Q: The target is a transcriptional regulator from the Burkholderia cepacia complex, possibly one domain of it: MSEITQPKPEQIRQIIQKHGVTRSEAAEMVHVSINAWHKWSASEGSGDHRAMPLAAWELLLLKLGEHPSKKLVDA

The starting antibody Fv, with heavy (HC) and light (LC) chains each numbered sequentially: VH: EVQLVESGGGLVQPKGSLKLSCATSGFTFSKYAMHWVRQAPGKDLEWVARIQIKKFDYATYYAASVKDRITISRDDSQSMLYLEMNSLRSEDTAMYYCVRDVKVNDLMFPGFWGQGTTLTVSS VL: EIQMTQTTSSLSASLGDRVTISCRASQDIDDNLNWYQQQPDGAVKLLIYYASNLLSGVPSRFSGSGSGTDYSLTITNLEQEDIATYFCQQNDSSPYTFGGGTKLEIK

Predicted starting complex, target first:
């Protein structure tokens, strides 16, 4: 049984690169500003870092086809 | 083996329209996002447009300078990329390159370039 | 939009020299920086991806460095075939802008 857990910044950066998706494209996929995205992907030791909401992470995984147990289907 | 061949360039009048094509072969076209990049004579490279794969709903992205006048599209069944340009201006005169993302170590970035096709907008 | 600046538009050097070409982004691009070589005939090829990674088949005398907003391409032991224009490009966010290019000539 797979669980969705809080991603580290490195995971966020790497998974979108894996799928040929830029940061602005990824922000669009989860309906946030590029500024919010930059804070989620910033190094954890920086003052700019903010934890990515689990809901946004799960939506991203679904849209990338990386969700461990669920997939999106066409409307 | 990978080939990107642009065509459809030529001389057009201002406010005219033109459709550029990029015929691709040697790879599975439907798996790669595509770009158009242009270069006016003696000028810098300028990114024009990008189109994503079906997985990402063929999402399109445009440079501000061309938005609303230019449409990028693709036909995965024929392995073709297109750039439709309307309301052409003299500043659209350039060499237009078809560019494919390349995958290296599970990273994707624009790395395969065609030879280009020239569009000239007369004065 | 992220602006990419290559302050040096033209550079002359001798065979065997080491040269460094600079590229600055208007904001942090998290190493999403590519270097391209454009031959005099217009053909373009990728040299360096993700700031510092050398594409297979590119001579090891090319290297990339930098982070954040400041990046460099270094060419050592210059050869005649290195006569070209070198462009940086950020691949972080749309629009995926290029630097103005640095034309390298061998004197």

A: All structures and binding changes here are computed predictions, unconfirmed by measurement.

Q: What comes of asparagine in place of HC Asp106 and phenylalanine in place of HC Leu107?

A: The starting design has no reliable pose, so the old contacts are unknown. Predicted binding is improved, making this the working design. HC Asn106 rests against target Lys18, their backbones hydrogen-bonded, and HC Phe107 meets target Gln17. Either mutation could be responsible.

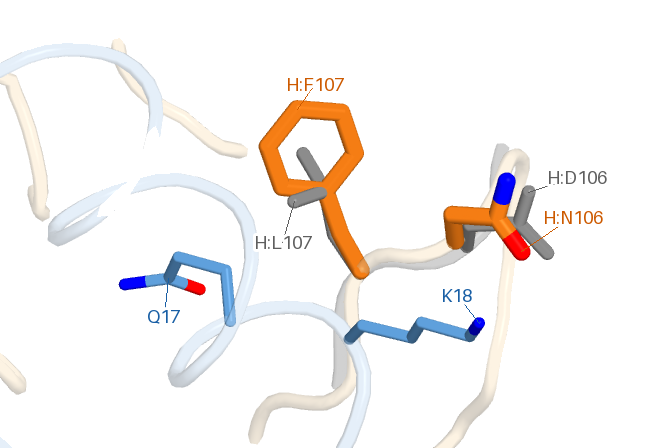
HC Asn106 and Phe107 by target Gln17 and Lys18, with old side chains gray, new ones orange and target residues blue. Each close-up shows one of several predicted models, with close polar atoms joined by dashes; some don't hold up in repeat predictions, and the text doesn't count them.

Q: And proline in place of HC Asn106, with phenylalanine in place of LC Ile29?

A: The asparagine bonds to target Lys18; the isoleucine grazes target Arg23. Predicted affinity falls. Phenylalanine adds no contact, and the backbone bonds at HC 106 and 108 disappear, although hydrogen bonds form elsewhere. Proline, rigid and lacking an amide hydrogen, may disrupt the backbone pairing.

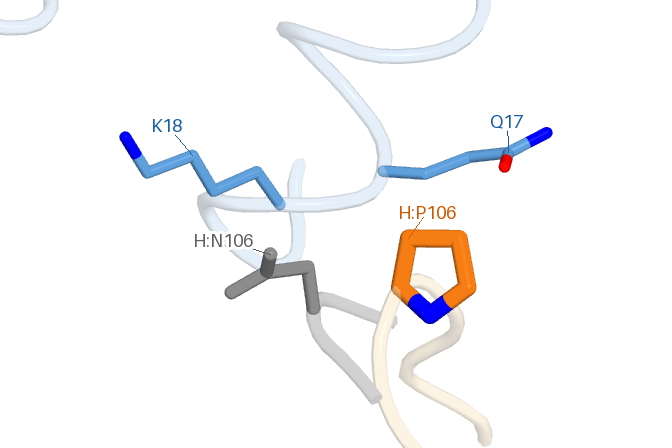
Proline at HC 106, near target Gln17 and Lys18.

Q: What about glutamate in place of HC Phe56 and tryptophan in place of LC Asp30?

A: The phenylalanine lies against target Val21, Met29 and Leu64; the aspartate forms salt bridges with target Arg13 and Arg23. Predicted binding is reduced, with no dependable pose. Putting charge on a hydrophobic patch and removing it beside arginines could both hurt.

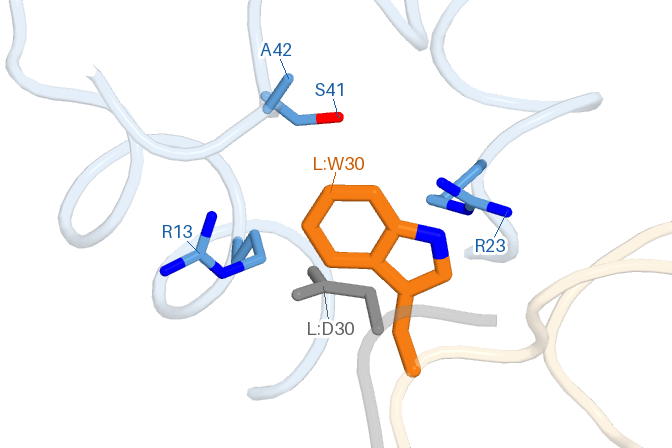
Tryptophan at LC 30, with target Arg13 and Arg23.

Q: Arginine in place of HC Asn106 and tyrosine in place of LC Asp92?

A: The asparagine contacts target Lys18, while the aspartate holds target Arg23 by charge and a backbone bond. Predicted affinity decreases. The pose is uncertain, but tyrosine cannot supply that salt bridge.

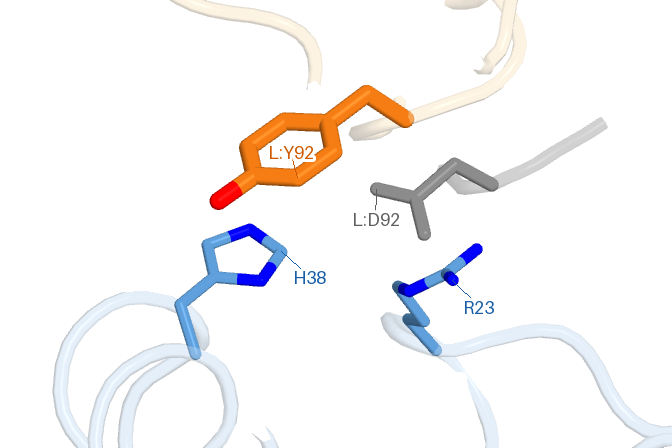
Tyrosine at LC 92, with target Arg23 and His38.

Q: How does tyrosine in place of HC Phe56 fare, with alanine in place of LC Ser93?

A: The phenylalanine covers the hydrophobic patch; the serine has no lasting contact. This is a much poorer predicted binder, without a reliable pose. The patch may tolerate an added hydroxyl badly.

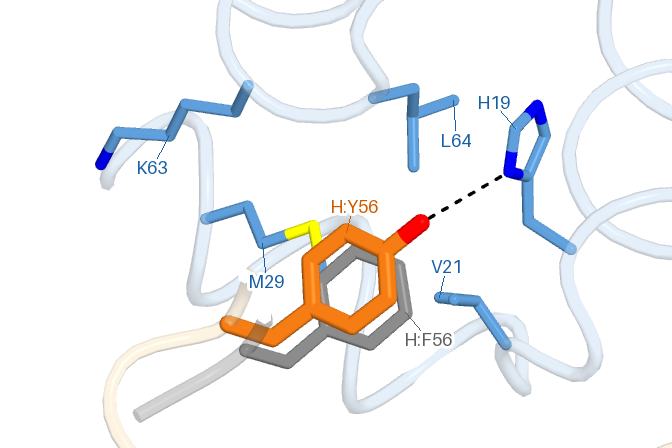
Tyrosine at HC 56, with target Val21, Met29 and Leu64.

Q: Glycine in place of HC Asn106 and proline in place of LC Asp30?

A: The originals engage target Lys18 and the two arginines, respectively. The pair is predicted to be deleterious. New contacts are unclear; a looser heavy-chain loop or the missing acid could explain it.

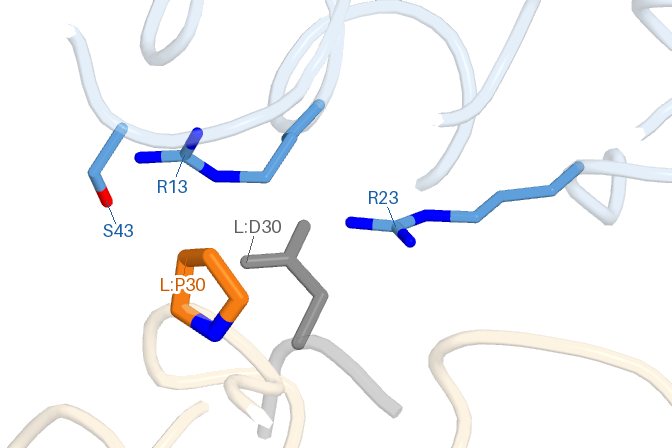
Proline at LC 30, with target Arg13 and Arg23.

Q: What about restoring leucine in place of HC Phe107, with lysine in place of LC Asp92?

A: The ring touches target Gln17, and the acid pairs with target Arg23. Predicted affinity falls sharply. No trustworthy pose emerges, but lysine plausibly repels that arginine.

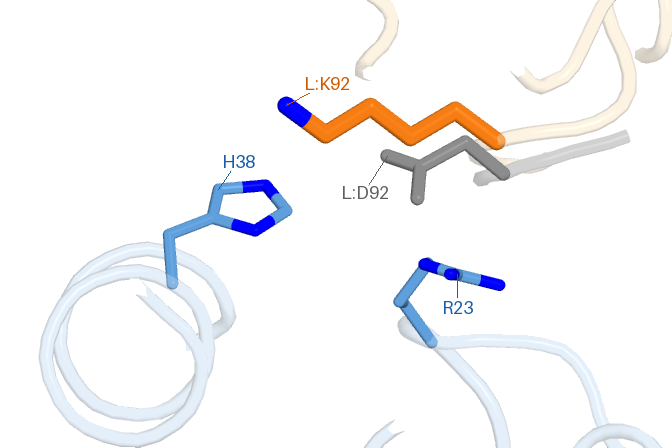
Lysine at LC 92, with target Arg23 and His38.

Q: What follows from isoleucine in place of HC Phe107, glutamate in place of LC Asp30 and phenylalanine in place of LC Tyr50?

A: HC Phe107 meets target Gln17, LC Asp30 bridges both arginines, and LC Tyr50 has no stable contact. Predicted affinity rises, and all three enter the working design. LC Phe50 now lies against target Gln17, which the isoleucine only brushes, and glutamate keeps just the bridge to target Arg23. The new ring contact may help, though no mutation is isolated.

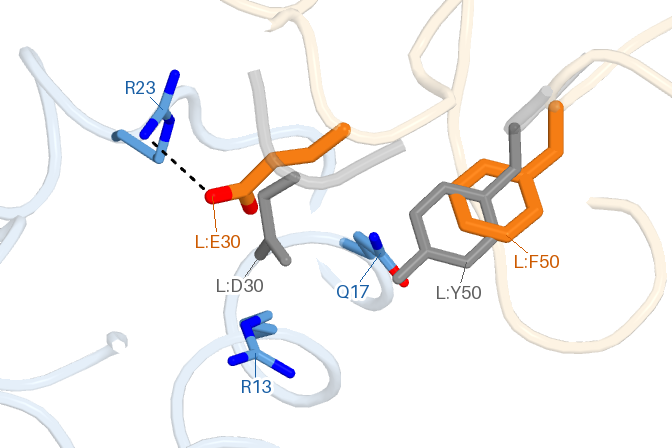
LC Glu30 and Phe50, with target Arg13, Gln17 and Arg23.

Q: Tyrosine in place of LC Leu55 and valine in place of LC Pro95?

A: Neither original consistently touches the target. Predicted affinity increases, and both mutations are kept. The replacements make no steady contact either, but LC Ser94 gains contacts with target Thr22 and Glu25, and the HC Asn106 backbone bond to target Lys18 registers again. The effect may be indirect, through loop shape.

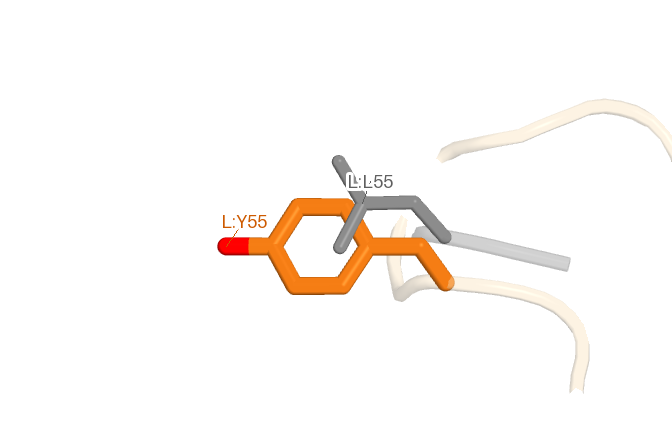
Tyrosine at LC 55, with no target residue close enough to draw.

Q: And proline in place of LC Phe50, with phenylalanine in place of LC Tyr96?

A: LC Phe50 leans on target Gln17; the tyrosine skims target Gly20 and Thr22. This is a poorer predicted binder. Proline loses the Gln17 contact, and the backbone bond to target Lys18 goes too, probably outweighing a new hydrogen bond from LC Asn32.

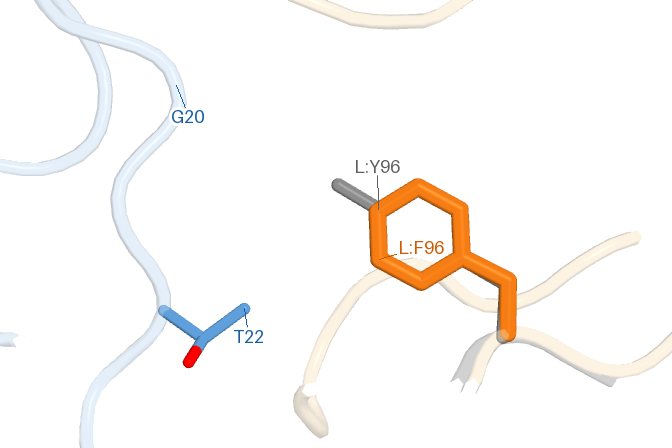
Phenylalanine at LC 96, with target Gly20 and Thr22.

Q: Threonine in place of HC Ile107 and alanine in place of LC Glu30?

A: The isoleucine brushes target Gln17; the glutamate pairs with target Arg23. Predicted binding is greatly reduced. Both replacements make only glancing contact, and the lost salt bridge is the likeliest cause.

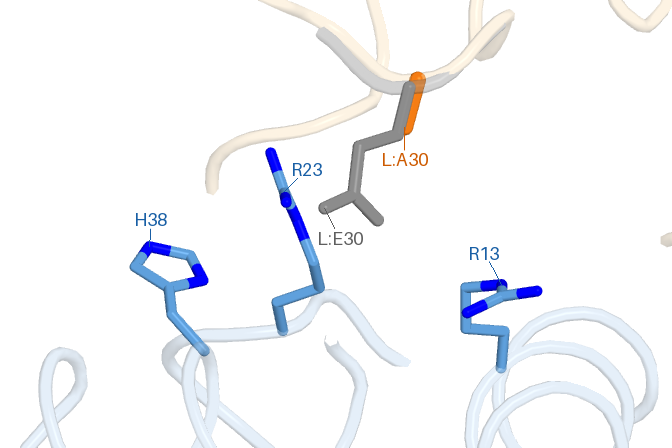
Alanine at LC 30, with target Arg13 and Arg23.

Q: How about methionine in place of HC Ile107 and glutamate in place of LC Asn32?

A: The isoleucine scarcely reaches target Gln17, and the asparagine has no regular partner. Predicted affinity decreases steeply, leaving no reliable pose. The contacts do not explain why.

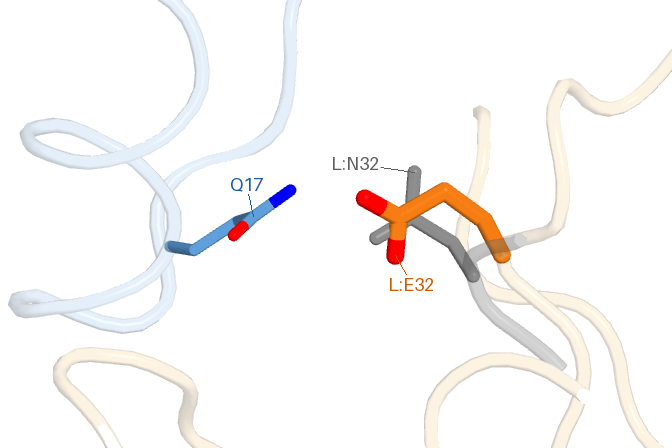
Glutamate at LC 32 near target Gln17, overlaid on the working design's pose.

Q: Isoleucine in place of HC Phe56 and tyrosine in place of LC Ser93?

A: The ring now spans target His19, Val21, Met29 and Leu64; the serine grazes target Thr22. The trial is predicted to be strongly deleterious. Tyrosine reaches target Ser24, but isoleucine retains only His19, and HC Lys55 and LC Ser94 lose hydrogen bonds. A smaller, branched side chain apparently cannot cover the patch.

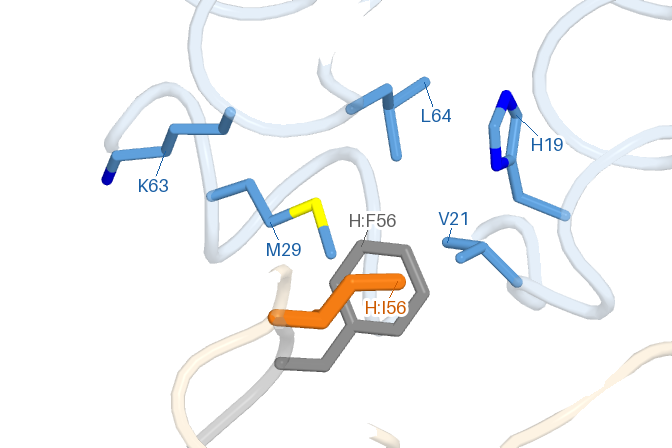
Isoleucine at HC 56, with target His19, Val21, Met29 and Leu64.

Q: What of glutamate in place of both HC Phe56 and LC Asp92?

A: These contact the hydrophobic patch and target Arg23, respectively. Predicted affinity falls a long way, and the pose is unresolved. Since LC 92 keeps its charge, the lost ring is the stronger suspect, though the longer acid may also fit badly.

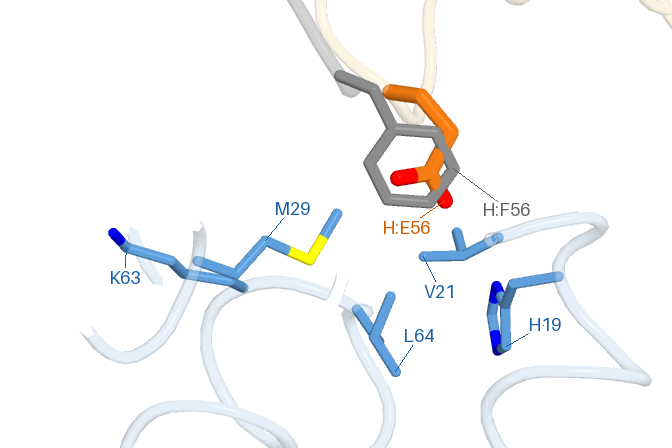
Glutamate at HC 56, with target His19, Val21, Met29 and Leu64.

Q: Histidine in place of HC Arg50 and phenylalanine in place of HC Asn106?

A: The arginine forms a salt bridge with target Glu25; the asparagine bonds to target Lys18. The result is a far poorer predicted binder with no dependable pose. Mostly neutral histidine would probably forfeit the bridge, and phenylalanine may crowd the loop.

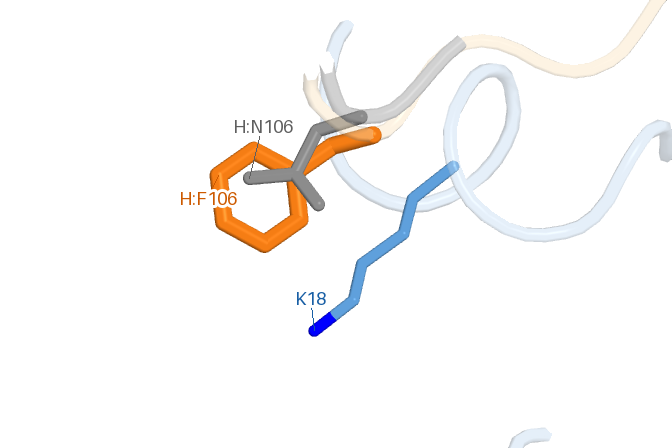
Phenylalanine at HC 106 near target Lys18, overlaid on the working design's pose.

Q: What happens with arginine in place of HC Phe56, tryptophan in place of LC Phe50 and glycine in place of LC Ser94?

A: The rings meet the hydrophobic patch and target Gln17, while the serine hydrogen-bonds to target Thr22 and Glu25. Predicted binding is severely reduced. Placement is uncertain; charge on the patch, extra bulk and the lost hydroxyl could each contribute.

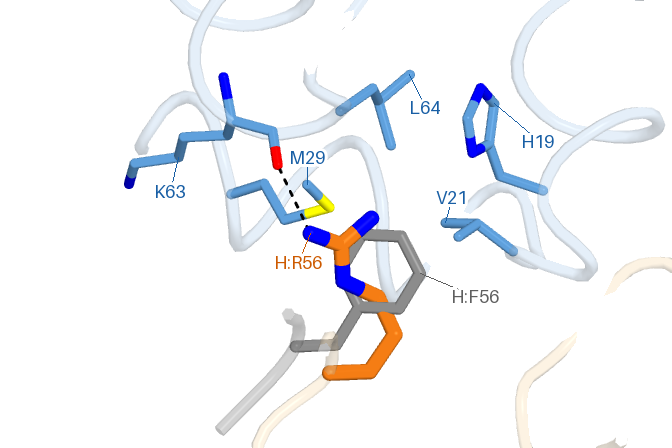
Arginine at HC 56, with target His19, Val21, Met29 and Leu64.

Q: Alanine in place of HC Met108 and isoleucine in place of LC Ser94?

A: The methionine pairs backbones with target Gln17 and lies along Lys18 and His19; the serine bonds to target Thr22 and Glu25. Predicted affinity decreases greatly, with no clear pose. Alanine likely sacrifices packing, and isoleucine lacks a hydroxyl.

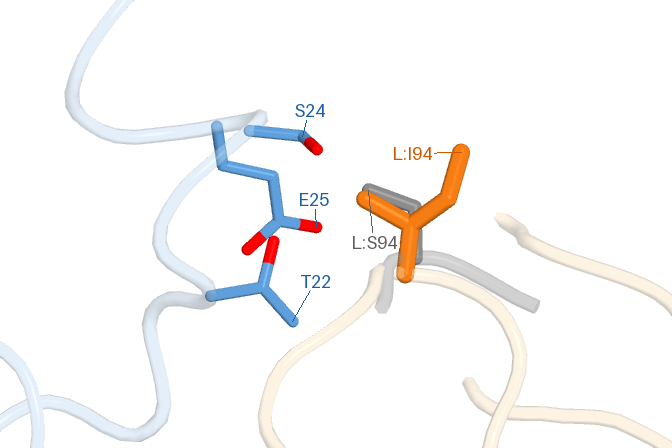
Isoleucine at LC 94, with target Thr22, Ser24 and Glu25.

Q: And tyrosine in place of LC Phe50, arginine in place of LC Ser94 and aspartate in place of LC Tyr96?

A: The phenylalanine meets target Gln17, the serine holds target Thr22 and Glu25, and the tyrosine skims target Gly20 and Thr22. The combination is predicted to be highly deleterious. LC Tyr50 hydrogen-bonds to target Gln17, arginine switches to target Ser24 and Glu28, and aspartate finds no stable partner. These new bonds seemingly cannot offset what is lost.

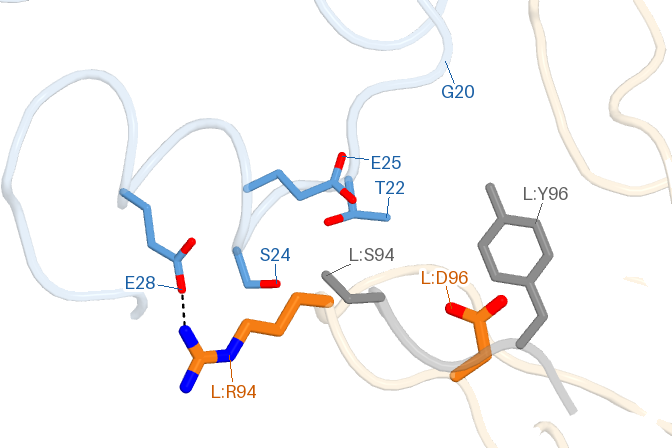
LC Arg94 and Asp96, with target Thr22, Ser24, Glu25 and Glu28.

Q: Which design comes out best overall?

A: The one carrying HC Asn106 and Ile107 with LC Glu30, Phe50, Tyr55 and Val95. It is a far better predicted binder than the start, with a confidently modelled interface.

Its sequence: VH: EVQLVESGGGLVQPKGSLKLSCATSGFTFSKYAMHWVRQAPGKDLEWVARIQIKKFDYATYYAASVKDRITISRDDSQSMLYLEMNSLRSEDTAMYYCVRDVKVNNIMFPGFWGQGTTLTVSS VL: EIQMTQTTSSLSASLGDRVTISCRASQDIEDNLNWYQQQPDGAVKLLIYFASNLYSGVPSRFSGSGSGTDYSLTITNLEQEDIATYFCQQNDSSVYTFGGGTKLEIK

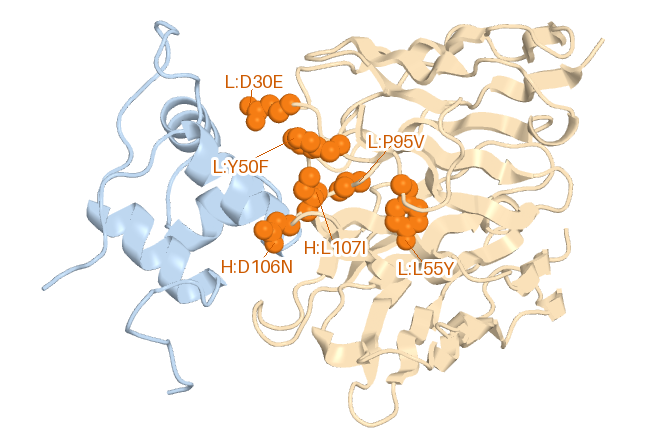
The final complex, target pale blue and binder pale orange, with mutated side chains as orange spheres.

Q: What does this target want from a binder?

A: The predictions favor phenylalanine at HC 56 over target His19, Val21, Met29 and Leu64, and acids at LC 30 and 92 around target Arg23. They favor HC Asn106 and Met108 pairing backbones with target Lys18 and Gln17, with LC Phe50 alongside. Target Thr22 and Glu25 suit a small hydroxyl at LC 94, while HC Arg50 supplies Glu25's countercharge and HC Lys55 hydrogen-bonds to target His19 and Leu64.

They disfavor polar or smaller residues at HC 56, removing either acid, replacing LC Ser94, and proline, glycine or bulky residues at HC 106. Because the mutations come in groups, each single-position preference remains an inference.